# Side-chain swaps in a minibinder against a colicin/pyocin immunity protein

The target is a bacterial colicin immunity protein / pyocin immunity protein.

Target sequence: MTREKLIDLVIEIISVEGKTLEQIDRLIEVFEKNVPHPSPTDLIYHEDLTPEEIVDKALRYKPIQL

Starting binder: RSILLETFVGQILLVLKELGEEEAEKIEEAEGLSDVELIRIMRDIVKKVAPKQPLSERVRRMFDGFLRFAEEELREAEQ

A model of the two together, with the target as the first chain:
């Protein structure tokens, strides 16, 4: 999934307009499956980020470097 | 108004309406108020509702995120 499609997805998740909770959950699942970040909902709810920043941080996530 | 506040308004309203909570109308009525007063109203509602309902994991994490956000915003507003 492209970066711009991921940004549109995050915008859709946070807007909620015309959606049920189940539809939002499914959009979140799609986001989780398409980024390396293990908990991308933390970027949405626990950090004050724009949709672009959320996607970039989710894509730039590096696994633990041991 | 911050993006994060708007996100919480929309998602908390959606949750409350799907749960049948009448207090969702208080949030809608409060949108014309200051951000601080809106946040205060929403915090009180979330604190009342969260222990009374079987919440999904996603909703719990969203409520927890909101309560943390609200605590910081309200603390800053008192300075």
């Amino acid at each position: 999934m492209t970066r711009e499609k991921l940004i549109d997805l995050v915008i859709e998740i946070i807007s909620v307009e015309g959606k049920t909770l189940e539809q939002i959950d499914r959009l979140i699942e799609v986001f989780e499956k398409n980024v390396p970040h293990p908990s991308p909902t933390d970027l949405i709810y626990h950090e004050d980020l724009t949709p672009e920043e959320i996607v970039d941080k989710a894509l730039r996530y590096k696994p633990i470097q041991l | 108004r911050s993006i994060l506040l708007e996100t919480f308004v929309g998602q908390i309203l959606l949750v409350l309406k799907e749960l049948g909570e009448e207090e969702a109308e208080k949030i809608e009525e409060a949108e014309g108020l200051s951000d601080v007063e809106l946040i205060r109203i929403m915090r009180d509602i979330v604190k009342k509702v969260a222990p009374k309902q079987p919440l999904s994991e996603r909703v719990r994490r969203m409520f927890d995120g909101f309560l943390r956000f609200a605590e910081e915003e309200l603390r800053e507003a008192e300075q």

All structures and binding outcomes here are computational predictions, and none has been measured.

## Along the binder's helix 1

Trial 1 makes the swap Glu6→Gln, and predicted binding stays about where it was. Neither side chain holds a steady contact with the target, which probably explains why removing the charge matters so little. The starting design remains the reference, the best design so far, on which each new swap is made.

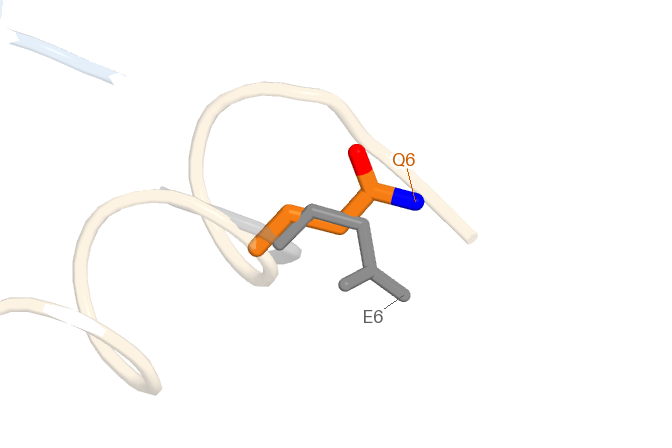
Glu6→Gln, with the old side chain gray and the new one orange; target residues, blue in close-ups, are too distant to appear. Here and below, any dashes link polar atoms that lie close in one sampled model; a bond that most other predictions lack is treated as absent in the text.

Upon Gln11→Tyr in trial 2, the complex is predicted to form about as readily. Gln11 hydrogen-bonds to target Tyr45 and the Ile13 backbone, and rests against target Val16 and Tyr45. Tyrosine gives up those bonds and lies against target Leu21, Ile24 and Tyr45. Nonpolar contact may offset the lost polar bonds. The reference keeps Gln11.

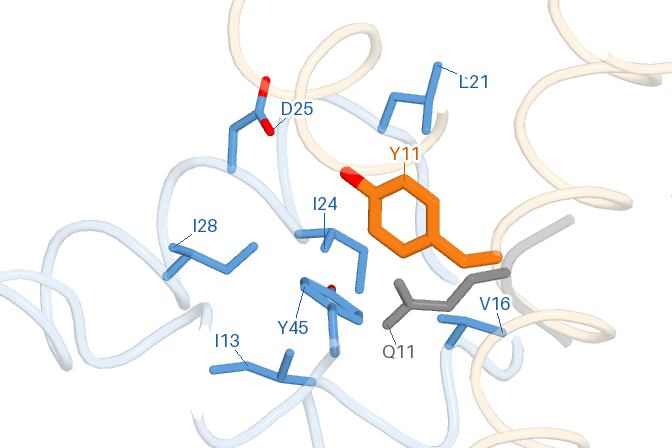
Gln11→Tyr among target Ile13, Val16, Leu21, Ile24 and Tyr45.

## Helix 4 beside target Tyr45 and His46

In trial 3, the binder bearing Gly65→Ala is predicted to stick better than the reference. Both residues only graze target Tyr45 and His46, although elsewhere binder Leu14 gains contact with target Thr20. The local contacts do not explain the improvement, but alanine favors helices more than glycine does and may steady helix 4. Ala65 is carried forward.

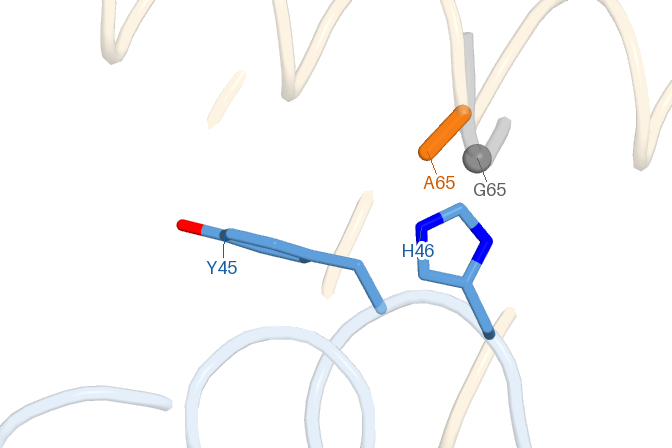
Gly65→Ala beside target Tyr45 and His46.

With Arg61→Tyr in place in trial 4, the modelled binder outperforms the reference. Arg61 reaches target Ser39 and Asp42 in the starting design but has no steady partner in the current reference. Tyrosine settles against target Thr41, Tyr45 and His46 and hydrogen-bonds to Asp42 and His46. A ring tipped with a hydroxyl seems well suited to this partly aromatic, partly polar patch. Tyr61 joins the reference.

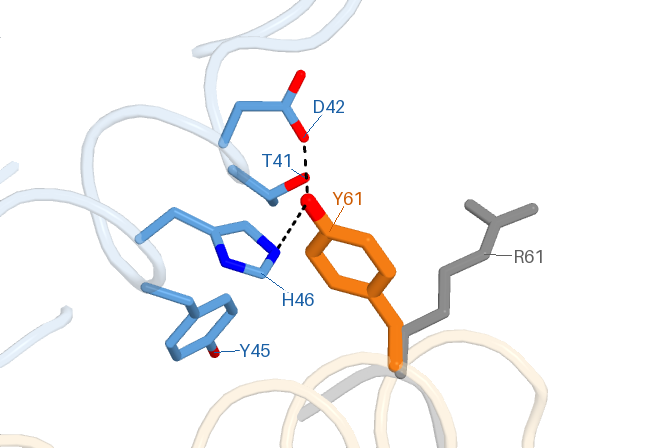
Arg61→Tyr with target Thr41, Asp42, Tyr45 and His46.

In trial 5, the Arg68→Asp swap leaves the binder's predicted affinity essentially unaltered. Either side chain merely brushes target His46, so the position appears too peripheral for even a charge reversal to matter. Arg68 stays.

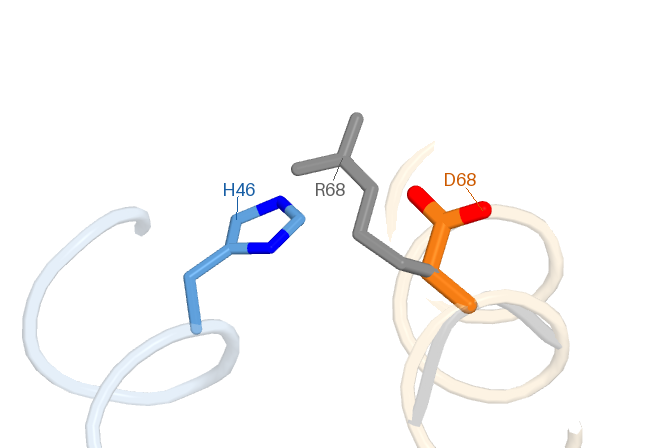
Arg68→Asp near target His46.

Trial 6 makes Tyr61→Ala, and predicted binding goes down. Alanine keeps none of tyrosine's contacts with target Thr41, Asp42, Tyr45 and His46. This supports the idea that the tyrosine side chain itself contributes, and the reference retains it.

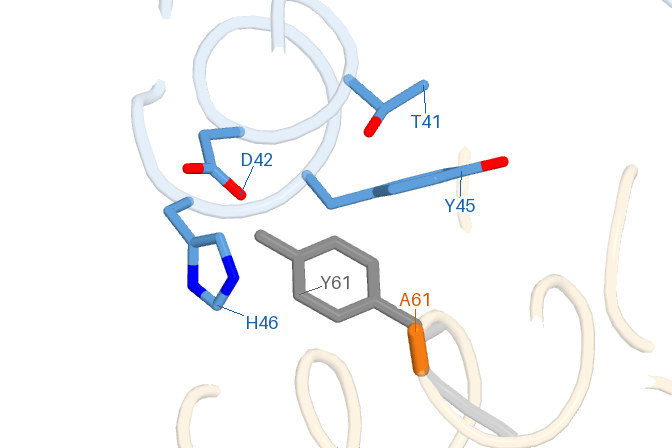
Tyr61→Ala with target Thr41, Asp42, Tyr45 and His46.

## Around target Leu21, Ile14 and Tyr45

Upon Glu18→Tyr in trial 7, the complex is predicted to form far less readily. Glu18, on helix 1, lies against target Thr20 and Leu21 and hydrogen-bonds to the Leu21 backbone. The variant cannot be placed reliably on the target, so its contacts are unknown. Plausibly, a bulky ring cannot replace a carboxylate that accepts a backbone hydrogen bond. Glu18 stays.

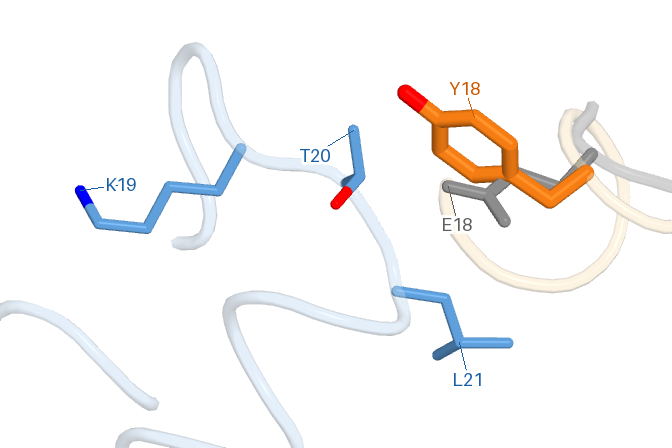
Glu18→Tyr, laid onto the earlier design's pose, with target Lys19, Thr20 and Leu21.

In trial 8, the binder bearing Thr7→Phe is expected to stick far worse than the reference. Thr7, on helix 1, touches target Ile14, whereas phenylalanine spreads across target Ile13, Ile14, Ile44 and Tyr45. Meanwhile, binder Gln11 loses its hydrogen bond and packing with target Tyr45, and binder Ile3 loses a backbone hydrogen bond to target Asp48. The ring may win its contacts by prying its neighbors away. Thr7 is retained.

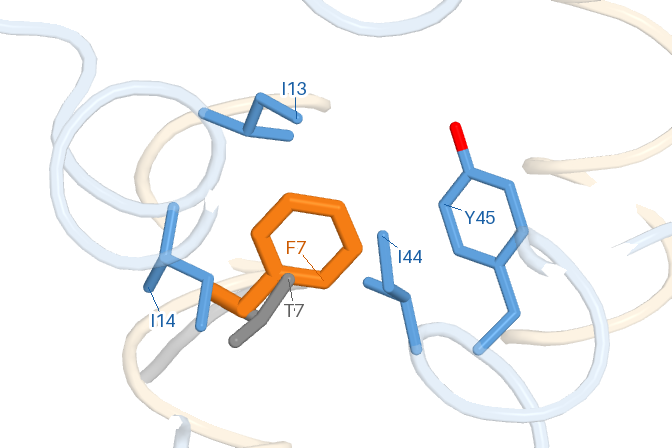
Thr7→Phe among target Ile13, Ile14, Ile44 and Tyr45.

With Ala65→Trp in trial 9, the modelled binder underperforms the reference. Ala65 has rested against target Tyr45 since binder Tyr61 arrived. Tryptophan touches both target Tyr45 and His46, but Tyr61 loses its hydrogen bond and packing with that histidine. The two large binder side chains probably compete for space. Ala65 stays.

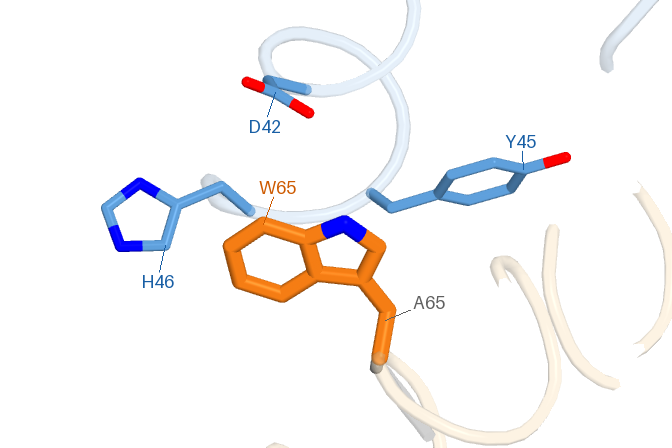
Ala65→Trp with target Asp42, Tyr45 and His46.

In trial 10, the Glu18→Asn swap decreases the binder's predicted affinity. Asparagine still touches target Leu21 but loses the bond to its backbone and the contact with target Thr20. Binder Ala65 also slips off target Tyr45. The shorter, neutral side chain may lack the reach or charge this site needs, and Glu18 is kept.

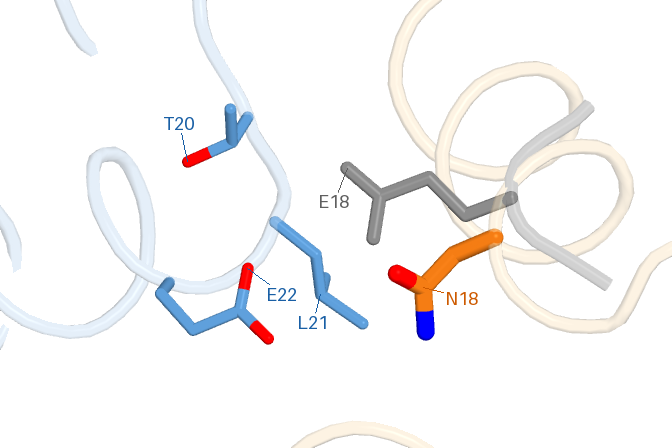
Glu18→Asn near target Thr20, Leu21 and Glu22.

Trial 11 makes Gly10→Asn, and computed binding goes up. Gly10, on helix 1, scarcely reaches target Val16. Asparagine hydrogen-bonds to the backbone of target Ile14 and nestles against Ser15 and Val16. Its small amide appears to fill unused space while giving the target backbone a polar partner. Asn10 is carried forward.

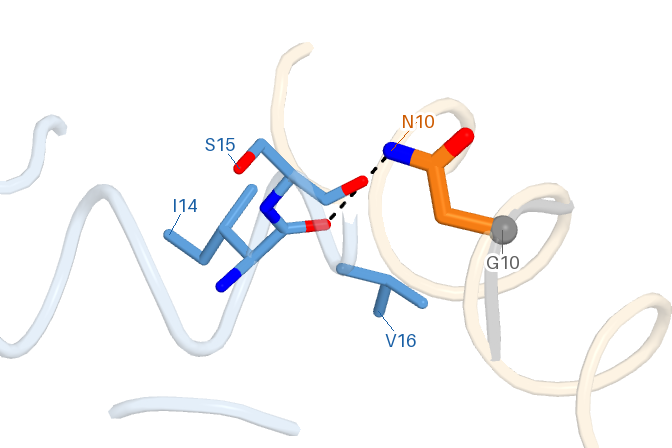
Gly10→Asn beside target Ile14, Ser15 and Val16.

## The target stretch from Ser39 to Thr50

Upon Ala65→Glu in trial 12, the complex is predicted to form less readily. Glutamate keeps the contact with target Tyr45 and adds a hydrogen bond to His46, while binder Thr7 also gains contact with Tyr45. However, binder Tyr61 stops packing against His46. As with tryptophan, a longer side chain here may cost its neighbor more than it adds. Ala65 remains.

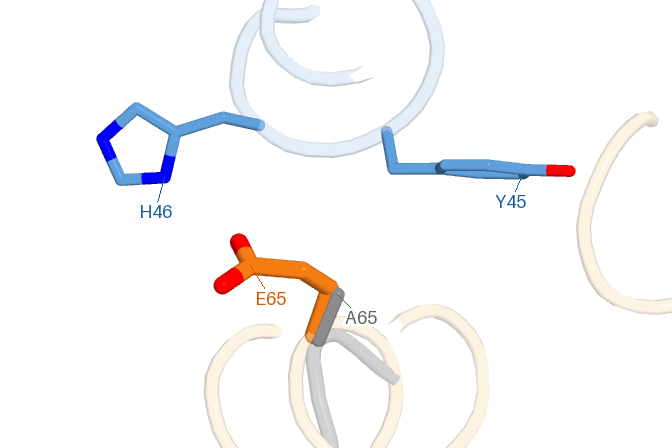
Ala65→Glu beside target Tyr45 and His46.

In trial 13, the binder bearing Tyr61→Arg is predicted to stick worse than the reference. Arginine hydrogen-bonds to target Ser39 and Thr41 and forms a salt bridge with Asp42, but lacks tyrosine's packing against Thr41, Tyr45 and His46 and its bond to His46. Polar links alone, which must compete with water, seem a poor substitute for the ring. Tyr61 stays.

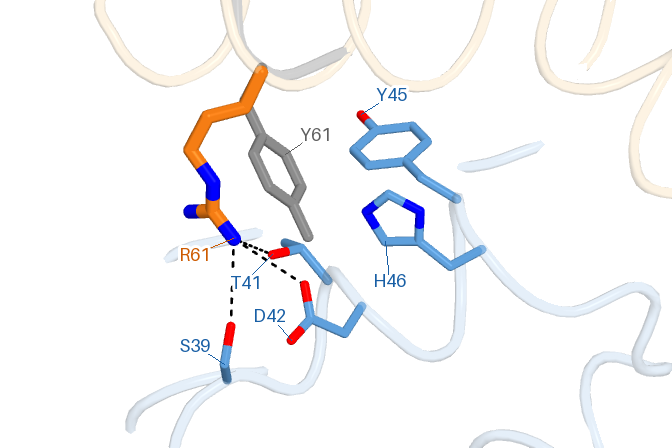
Tyr61→Arg with target Ser39, Thr41, Asp42, Tyr45 and His46.

With Phe8→His in trial 14, the modelled binder outperforms the reference. Both rings reach from helix 1 to lie against target Tyr45, but histidine also hydrogen-bonds to its backbone. That bond is a likely source of the gain, though other contacts shift too. Binder Leu4, Thr7 and Tyr61 gain contacts with target Glu47, Tyr45 and the Thr41 backbone, respectively. Binder Asn10 and Gln11 lose packing against target Ser15 and Val16, respectively, and binder Arg58 loses its hydrogen bond to Tyr45. His8 enters the reference.

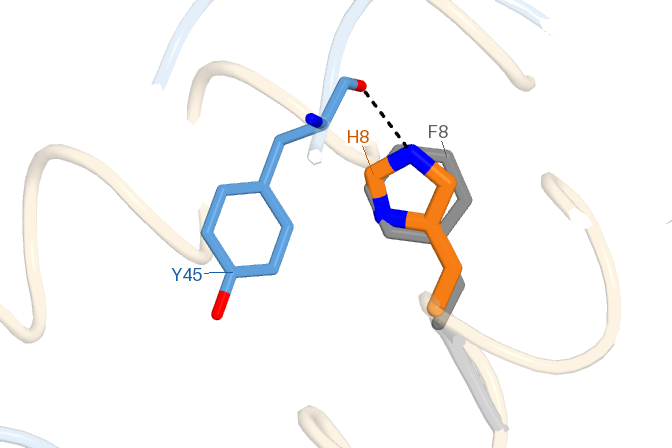
Phe8→His beside target Tyr45.

In trial 15, the Ile3→Ala swap sharply decreases predicted affinity. Ile3, near the start of helix 1, leans on target Thr50, while alanine shows only a backbone hydrogen bond to target Asp48. A methyl group is probably too small to supply the nonpolar contact that holds this end down. Ile3 is kept.

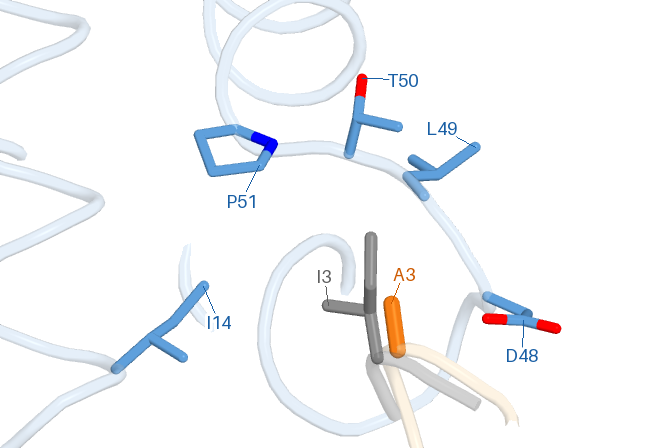
Ile3→Ala with target Ile14, Asp48, Leu49, Thr50 and Pro51.

Trial 16 makes Ala65→Gly, and predicted binding falls steeply. In this reference, alanine only skims target Tyr45 and His46, as does glycine. Elsewhere, binder His8 loses packing against Tyr45 and binder Tyr61 loses its hydrogen bonds to target Thr41, although binder Gln11, Val59 and Tyr61 gain packing against target Val16, Leu21 and Asp42, respectively. These scattered shifts fit the idea that glycine loosens helix 4. Ala65 stays.

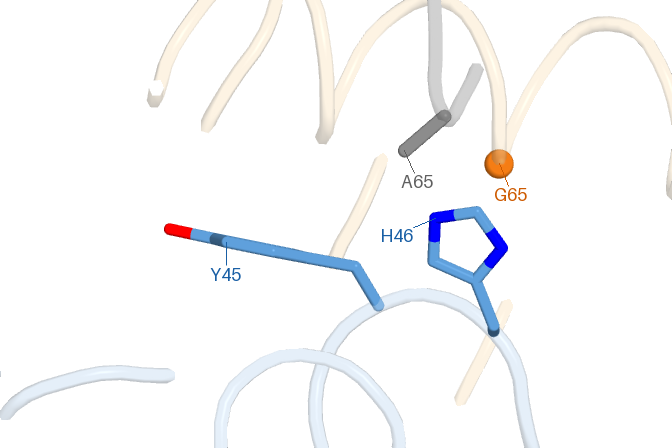
Ala65→Gly beside target Tyr45 and His46.

## The whole interface

The best design carries Phe8→His + Gly10→Asn + Arg61→Tyr + Gly65→Ala. It is predicted to bind far better than the starting design, and its interface is modelled with confidence.

Final binder: RSILLETHVNQILLVLKELGEEEAEKIEEAEGLSDVELIRIMRDIVKKVAPKQPLSERVRYMFDAFLRFAEEELREAEQ

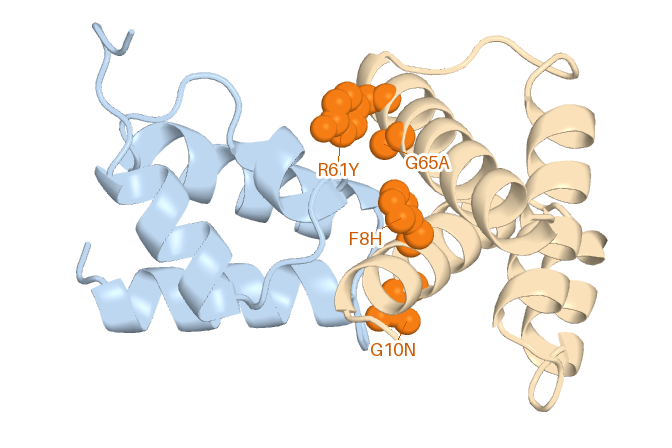
The final complex, with the target pale blue, the binder pale orange and the side chains that differ from the start as orange spheres.

The predictions favor a binder that surrounds target Tyr45 from two helices and offers hydrogen bonds to the target's backbone. On helix 1, that means a substantial nonpolar side chain at position 3 for target Thr50 and a compact one at 7 beside target Ile14. His8, Asn10 and Glu18 supply a polar ring, a small amide and a long carboxylate for the backbones of target Tyr45, Ile14 and Leu21. On helix 4, the preference is for a hydrogen-bonding aromatic at 61 and a small helix former at 65.

Binder Leu14 and Val15 cover target Leu21, and binder Arg58 forms a salt bridge with target Asp25, though no trial tests them. Binder positions 6, 11 and 68 each tolerate the one swap tried.

The predictions argue against trimming binder Ile3 or Tyr61 to alanine, returning to arginine at 61, replacing Glu18 with tyrosine or asparagine, and placing glycine at 65. They also disfavor bulk at 7 or 65, where new contacts appear to come at the expense of neighboring ones.